Side-chain preferences of an antibody Fv directed at a LytR/CpsA/Psr regulator C-terminal domain-containing protein

A loop glutamate, set between a leucine and a phenylalanine just beyond the end of a helix, was the most distinctive residue of the site. It belonged to the target, a LytR/CpsA/Psr regulator C-terminal domain-containing protein from Cyanophyceae, against which variants of an antibody Fv were compared.

Target sequence: MIVMVSGSRCIQELPTPAIISLNKIIELEFKVILGDAPGVDNLVQQYLKSQGYQNVTVYYAMFNGNGKPRNSNGFKTVGVYGNYVDRDQQMCAIANYGLAIWDGKSRGTAANIQRVKRTKVIFA

Starting Fv: VH: EVQLVQSGAEVKKPGASVKVSCKASGYTNTGLAIHWVRQAPGQGLEWIGGIRPNDGETIYRRKFQGRVTMTADTSTSTVYMELSSLRSEDTAVYYCARRYDTPLAYWGQGTLVTVSS VL: DVQVTQSPSSLSASVGDRVTITCRSSQSLIVFDFLIVLSWYLHKPGKAPQLLIYEGSNRASGVPDRFSGSGSGTDFTLTISSLQPEDFATYYCMQTRSLPLTFGQGTKVEIK

This is the structural model for those sequences.
């Protein structure tokens, strides 16, 4: 089972409902895929690392066929040719479910919510 | 493609211990738990506990707490379940199993443990 | 703990019969508002349990389409549309909502 975790870059702390959802993901042993951005992506990576959870893959964009993730926190990484939209589309295509931690404003998170039909949205 | 191969049948006396091995081969992820399930004669399937091989984290069903110990050797892709203070009601076939998605999808062949005086 | 209860405990049937087995859970098996965490297994003596149905209604790889799962929340059904000789076995439901993982008591399907 693959869960795409996404969220807004401006969020500085994971809300309690997000932590509860991440703990259930760990208990169910779901694979987590997420991006490399600041904000939710990095906060979720840090939380999963603090819990010793290793079933996590960080996706990043390779604009020129080369690139490095901005944040990976020691997790497995996958580079995607193209821009951030291409990365997100590839992630959404393989995800069974989504968990979105969203400020209600960011356009990237809004797009991912629409692409992954079965998404739990947590407003922060 | 994932295969779980268990050690052979064992006969034990009451009060002894038994250690059953489960070796994983093929495509495996040591971040996923190996679960242990048993079936006593004439009874249903019963979950015993699980171990995450990469960090050794264990969770045991309460009724086995204090009698079961699970360990992992990642260099050989093998997990072990040791059950101590054996009683006749511990006679069962013991299975190791692993998730794929939500269910336990990959199962070992089973190990018969017989406890008799 | 989450308990799952099967009905019936046993049944007798003939080849070609339609068979229905139910599983009821003490708590909803929906997580994340949409994911059903109930599975069905076939178990024969001397063999490992075989996964038939996952997520309430999805057939596992290689499982014939005569097997179907339905239901949501707390009430679930396994249906065998036309029983075959290889289908005489014991069937179990299992919940994966929370630890401990729990199985139904089993339903033994016997030849009539």
């Amino acid at each position: 089972m693959i869960v795409m975790v996404s969220g807004s870059r401006c969020i500085q702390e994971l809300p309690t409902p997000a932590i509860i959802s991440l703990n259930k993901i760990i208990e169910l042993e779901f694979k987590v895929i997420l991006g490399d951005a600041p904000g939710v992506d990095n906060l979720v990576q840090q939380y999963l690392k603090s819990q010793g959870y290793q079933n996590v893959t960080v996706y990043y964009a390779m604009f020129n066929g080369n690139g490095k993730p901005r944040n990976s926190n020691g997790f497995k990484t996958v580079g995607v040719y193209g821009n951030y939209v291409d990365r997100d589309q590839q992630m959404c295509a393989i995800a069974n479910y989504g968990l979105a931690i969203w400020d209600g404003k960011s356009r990237g998170t809004a797009a991912n919510i629409q692409r992954v039909k079965r998404t739990k949205v947590i407003f922060a | 493609e994932v295969q779980l191969v268990q050690s052979g049948a064992e006969v034990k006396k009451p009060g002894a211990s038994v250690k059953v091995s489960c070796k994983a081969s093929g495509y495996t992820n040591t971040g996923l738990a190996i679960h242990w399930v048993r079936q006593a004669p004439g009874q249903g399937l019963e979950w015993i506990g699980g171990i995450r091989p990469n960090d050794g984290e264990t969770i045991y069903r309460r009724k086995f707490q204090g009698r079961v110990t699970m360990t992992a050797d990642t260099s050989t892709s093998t997990v072990y379940m040791e059950l101590s203070s054996l009683r006749s009601e511990d006679t069962a076939v013991y299975y190791c199993a692993r998730r794929y998605d939500t269910p336990l999808a990959y199962w070992g062949q089973g190990t018969l443990v017989t406890v008799s005086s | 703990d989450v308990q799952v209860t099967q009905s019936p405990s046993s049944l007798s049937a003939s080849v070609g019969d339609r068979v229905t087995i139910t599983c009821r859970s003490s708590q909803s098996l929906i997580v994340f508002d949409f994911l059903i965490v109930l599975s069905w297994y076939l178990h024969k003596p001397g063999k490992a349990p075989q996964l038939l149905i996952y997520e309430g209604s999805n057939r596992a790889s290689g499982v014939p389409d005569r097997f179907s799962g339905s239901g949501s929340g707390t009430d679930f059904t396994l249906t065998i549309s036309s029983l075959q000789p290889e289908d005489f076995a014991t069937y179990y439901c299992m919940q994966t909502r929370s630890l401990p993982l729990t199985f139904g008591q089993g339903t033994k399907v016997e030849i009539k």

Binder residues carry the prefix HC (heavy chain) or LC (light chain), and unprefixed residues belong to the target. Numbering is sequential along each chain. All structures were computer-generated and all binding effects were predicted from them, with nothing measured.

In the starting design, target Glu29 hydrogen-bonded with HC His35 and the backbone of HC Ala33, and formed a salt bridge with HC Arg99. In CDR-L1, LC Phe32 lay against Ser21, Lys24, Ile25 and Leu28 of the helix and against Phe30, while LC Phe34 covered Tyr97, Arg118 and Thr119. Each variant was built on and compared with the current lead, initially this design.

1. LC F32W was evaluated and was predicted to bind more weakly than the current lead. The phenylalanine had fitted against the helix and Phe30, whereas the tryptophan could not be placed reliably. Its larger ring may have been too bulky for this surface, and the mutation was not kept.

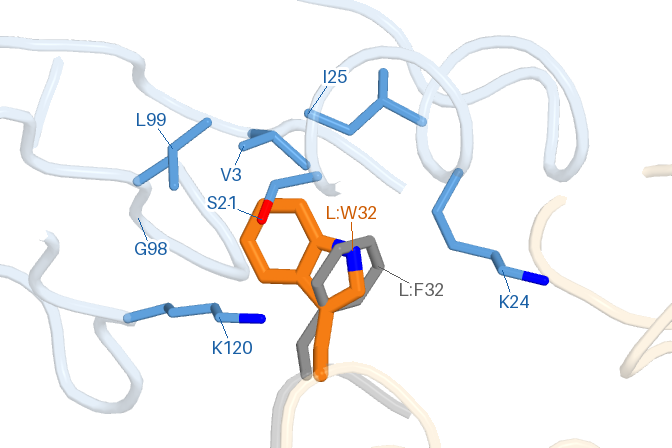
LC F32W, with the old side chain in gray, the new one in orange and target residues, including Ser21, Lys24, Ile25 and Lys120, in blue. Throughout, dashed lines are the polar contacts of just the one model drawn; the text counts only contacts that most of the models share.

2. Once LC L99R was made, the predicted interaction was strengthened, and this variant became the current lead. The CDR-L3 position kept its backbone hydrogen bond to Glu27, and the arginine also rested against that residue. A long, positive side chain plausibly suited this acidic stretch, although LC Phe34 lost its backbone hydrogen bond to Arg118.

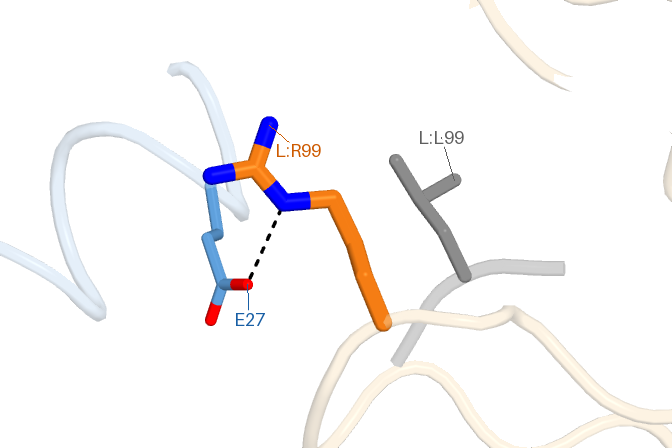
LC L99R beside target Glu27.

3. According to the model, HC R52W likely diminished binding, and it was set aside. The CDR-H2 arginine had hydrogen-bonded to the backbone of Gln51. The position of the tryptophan remained uncertain, but a rigid ring would probably struggle to reproduce a bond made by a long, flexible donor.

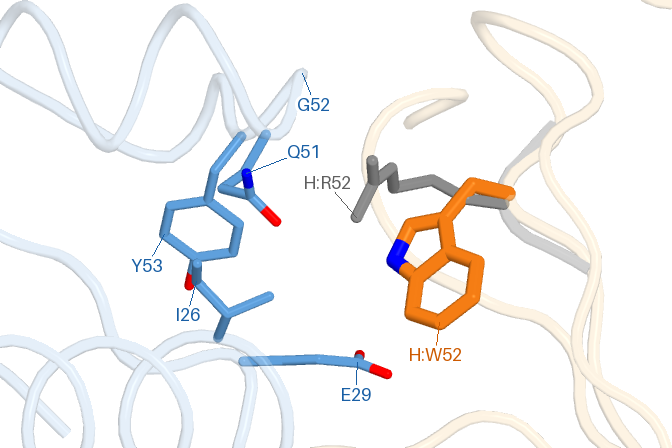
HC R52W, superimposed on the pose of the earlier design, near target Gln51, Gly52 and Tyr53.

4. With LC F32D, binding was expected to fall far below that of the current lead, which was retained. The phenylalanine had contacted the helix, Phe30 and Lys120, and no dependable placement emerged for aspartate. The likely cost was the exchange of a broad nonpolar ring for a small charged group beside Ile25 and Leu28, which the nearby lysines apparently did not offset.

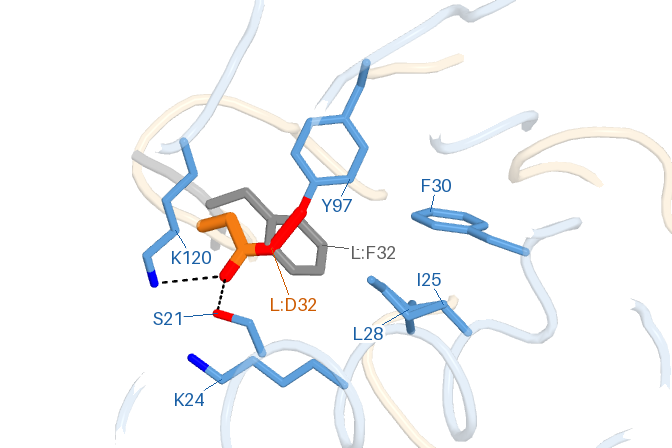
LC F32D among target Ser21, Lys24, Ile25, Leu28, Phe30 and Lys120.

5. Evaluated together, HC A33R/LC R99L gave predicted binding about equal to that of the current lead, and neither was kept. In CDR-H1, HC Arg33 retained the backbone hydrogen bond to Glu29 and added packing against it, while LC Leu99 kept only its backbone bond to Glu27. HC Arg99 exchanged its Glu29 salt bridge for a hydrogen bond to the Leu28 backbone, and LC Glu55 gained a salt bridge with Arg118. Gains from the new arginine may have balanced the loss of the old one.

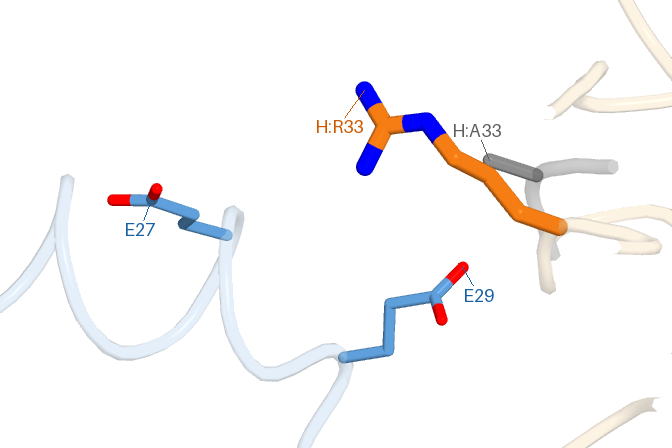
HC A33R beside target Glu27 and Glu29.

6. Once LC F32V/LC R97K was introduced, the modelled interaction was severely undermined, and the pair was discarded. LC Phe32 had covered the helix, and LC Arg97 in CDR-L3 had bonded through its backbone to Lys24 despite their like charges. Neither replacement could be located with confidence. Lysine preserved the charge whereas valine removed much nonpolar surface, making valine the likelier cause, although the effects were not separated.

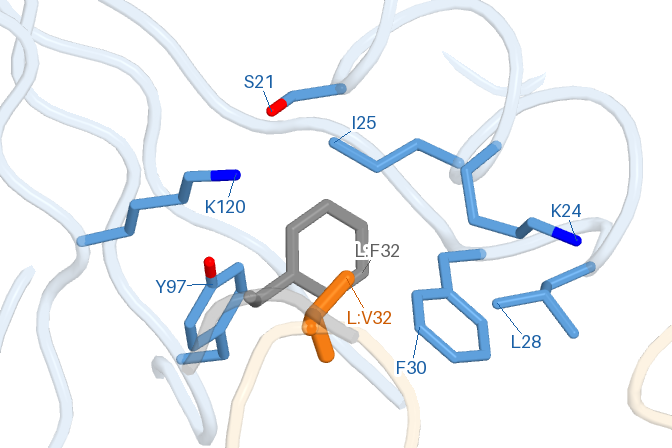
LC F32V with target Lys24, Ile25, Leu28 and Phe30.

7. The model indicated that LC L35I likely had little effect on binding, so leucine stayed. Both isomers lay against Phe30 and Tyr97 from CDR-L1, with some rearrangement of contacts elsewhere, including around Met1. This aromatic patch appeared to accept either branching pattern in a nonpolar side chain of this size.

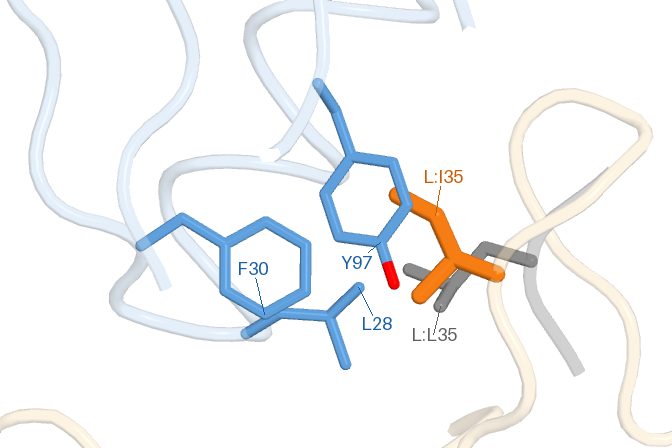
LC L35I with target Leu28, Phe30 and Tyr97.

8. For HC Y100G, binding was expected to increase, and the variant became the current lead. Neither tyrosine nor glycine held a stable target contact at this CDR-H3 position, so direct contacts did not explain the gain. Glycine may have let the loop settle differently: HC Arg99 reached Phe30 and the Leu28 backbone while losing its Glu29 salt bridge, and packing against Met1 passed from HC Asp101 to LC Tyr54.

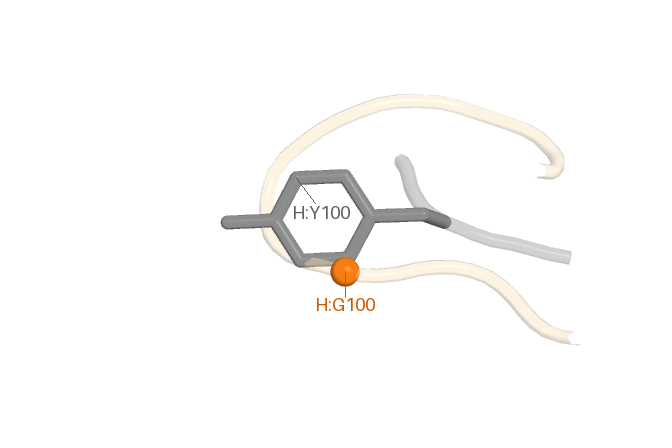
HC Y100G, with no target residue near enough to be drawn.

9. LC F32N/LC D33Q was evaluated as a weaker predicted binder than the current lead and was dropped. LC Asn32 formed hydrogen bonds with Ser21 and Tyr97 but gave up the ring's contacts with Lys24, Ile25, Leu28 and Lys120. LC Gln33 leaned on Lys120 as the aspartate had. The new polar bonds seemed a poor substitute for nonpolar packing, although removing a negative charge near Lys120 may also have contributed.

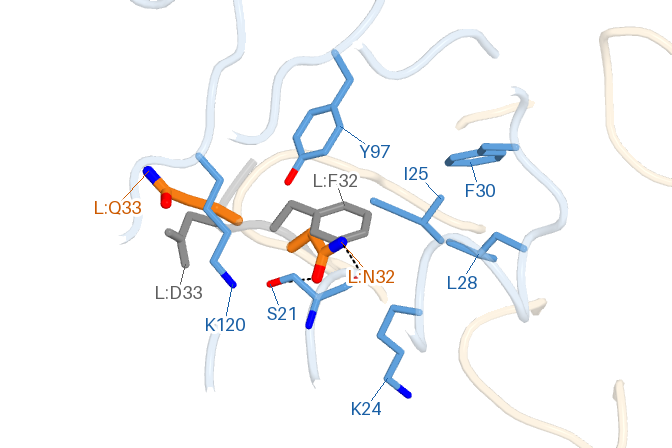
LC F32N/LC D33Q with target Ser21, Lys24, Ile25, Leu28, Tyr97 and Lys120.

10. Once HC R52L was made, the computed interaction was weakened, and arginine was retained. Leucine lost the hydrogen bond to the Gln51 backbone and found no lasting contact in its place. Together with the tryptophan result, this suggested that the target loop was better served by a long hydrogen-bond donor than by hydrophobic bulk.

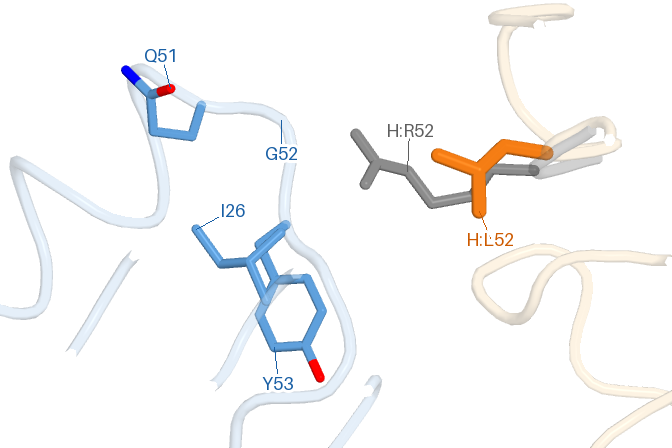
HC R52L near target Ile26, Gln51, Gly52 and Tyr53.

11. By the model's account, LC F34H likely reduced binding, and it was not adopted. The phenylalanine had spanned Tyr97, Arg118, Thr119 and Lys120, with a backbone hydrogen bond to Arg118. Histidine kept only the packing against Tyr97 and Arg118, so its smaller, more polar ring probably covered this surface less well.

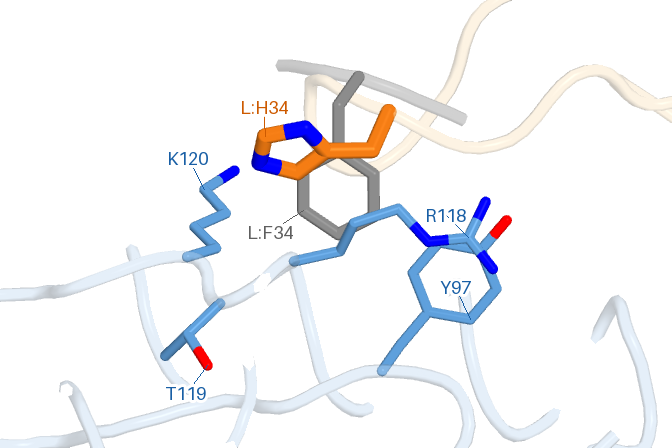
LC F34H against target Tyr97, Arg118, Thr119 and Lys120.

12. With HC R99Y/LC S98D, binding was expected to rise above that of the current lead, and both mutations were carried forward. In CDR-H3, HC Tyr99 lay against Leu28 and Glu29, where arginine had bonded to the Leu28 backbone and touched Glu29 and Phe30. In CDR-L3, LC Ser98 had only grazed Lys24 and Glu27, whereas aspartate formed a salt bridge with Lys24, albeit near the like charge of Glu27. The ring packing, the new ion pair or both could have produced the gain.

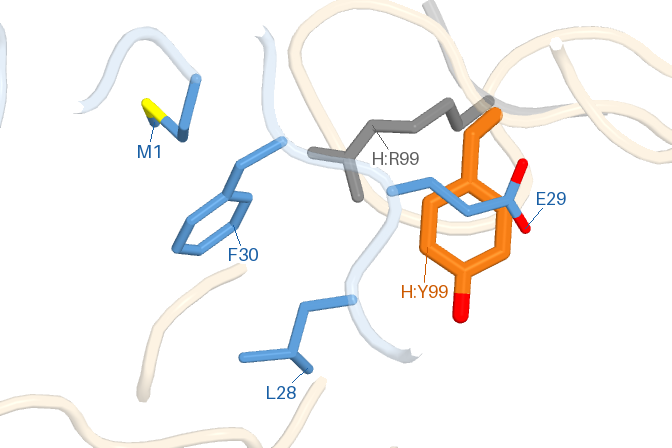
HC R99Y with target Met1, Leu28, Glu29 and Phe30.

13. LC R99L, evaluated alone, was predicted to bind more weakly than the current lead and was rejected. By this stage the arginine packed and hydrogen-bonded with Glu27 and formed a salt bridge with Glu29, whereas leucine scarcely reached Glu27. This agreed with the second variant and supported a preference for positive charge between these glutamates.

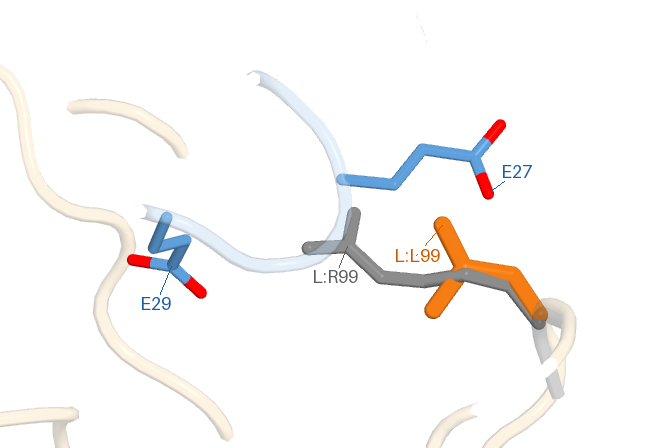
LC R99L beside target Glu27 and Glu29.

14. Once HC D55N/HC Y99R was made, the predicted interaction was undermined, leaving the current lead unchanged. In CDR-H2, HC Asn55 hydrogen-bonded to the backbone of Gly52, which aspartate had only brushed, but HC Arg52 lost its bond to Gln51. HC Arg99 resumed its earlier contacts in place of the tyrosine's packing across Leu28 and Glu29. The result was consistent with a preference for tyrosine, without isolating it.

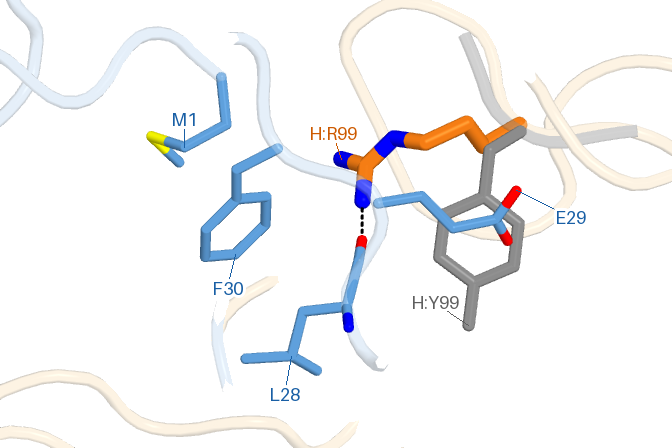
HC Y99R with target Met1, Leu28, Glu29 and Phe30.

15. According to the model, LC F32I/LC R99L likely diminished binding greatly, and the pair was not kept. LC Ile32 touched Lys24 and Lys120 but no longer Ser21, Ile25 or Leu28, and LC Leu99 maintained none of the arginine's contacts with Glu27 and Glu29. A new salt bridge between LC Asp33 and Lys120 did not compensate. The loss exceeded that of LC R99L alone, implying that hydrophobicity without the ring's shape was insufficient at LC position 32.

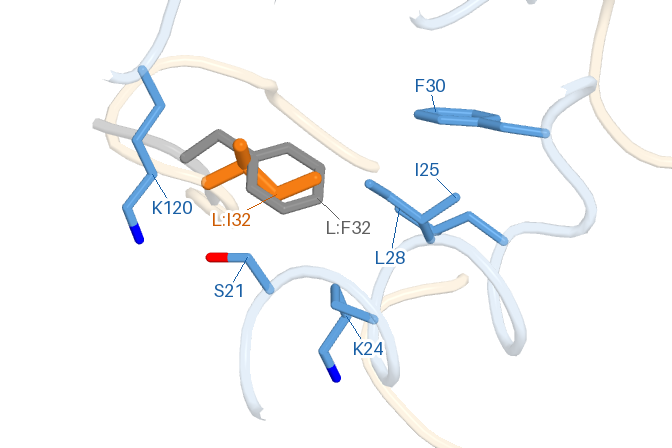
LC F32I among target Ser21, Lys24, Ile25, Leu28 and Lys120.

16. For LC F34G, binding was expected to decrease sharply, and the current lead stood. Glycine made a backbone hydrogen bond to Arg118 but surrendered the ring's packing against Tyr97, Arg118, Thr119 and Lys120, and neighbouring LC Leu35 lost contact with Tyr97. Given the milder loss with histidine, the penalty appeared to grow as coverage of this surface shrank.

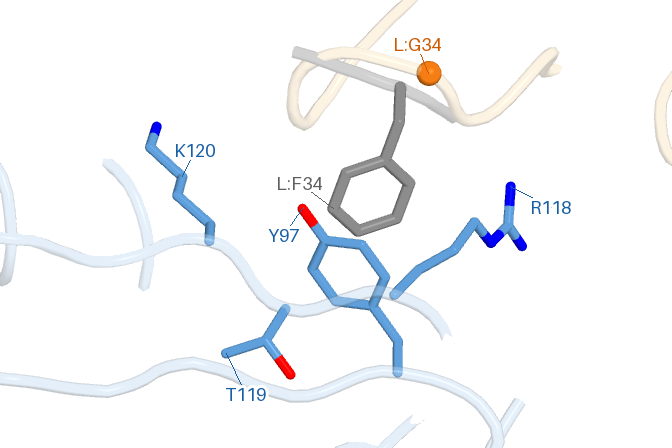
LC F34G against target Tyr97, Arg118, Thr119 and Lys120.

The best design overall was variant 12, which combined HC R99Y/HC Y100G with LC S98D/LC L99R. It was predicted to bind far more strongly than the starting Fv, and its interface was modelled with confidence.

Final Fv: VH: EVQLVQSGAEVKKPGASVKVSCKASGYTNTGLAIHWVRQAPGQGLEWIGGIRPNDGETIYRRKFQGRVTMTADTSTSTVYMELSSLRSEDTAVYYCARYGDTPLAYWGQGTLVTVSS VL: DVQVTQSPSSLSASVGDRVTITCRSSQSLIVFDFLIVLSWYLHKPGKAPQLLIYEGSNRASGVPDRFSGSGSGTDFTLTISSLQPEDFATYYCMQTRDRPLTFGQGTKVEIK

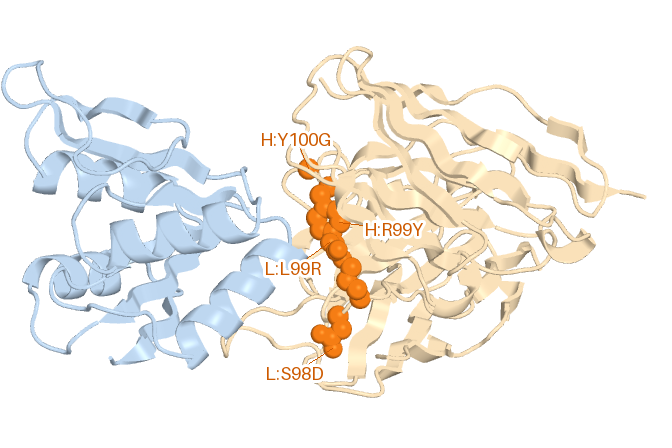
The whole final complex, with the target in pale blue, the binder in pale orange and the side chains that differ from the start as orange spheres.

Taken together, the predictions favored a nonpolar CDR-L1, with phenylalanine at LC 32 against the target helix, phenylalanine at LC 34 over Tyr97 and Arg118 to Lys120, and leucine or isoleucine at LC 35. Around Glu27 and Glu29 they favored arginine at LC 99, alongside the retained hydrogen bonds from HC Ala33 and HC His35. Tyrosine at HC 99 over Leu28 and aspartate at LC 98 opposite Lys24 were supported only as a pair. Arginine was preferred at HC 52, where it reached the Gln51 backbone, and glycine over tyrosine at HC 100, probably for an indirect reason. The predictions argued against bulkier, aliphatic or polar replacements for LC Phe32 (several tested only in combination), smaller residues at LC 34, and hydrophobic substitutes for the arginines at HC 52 and LC 99.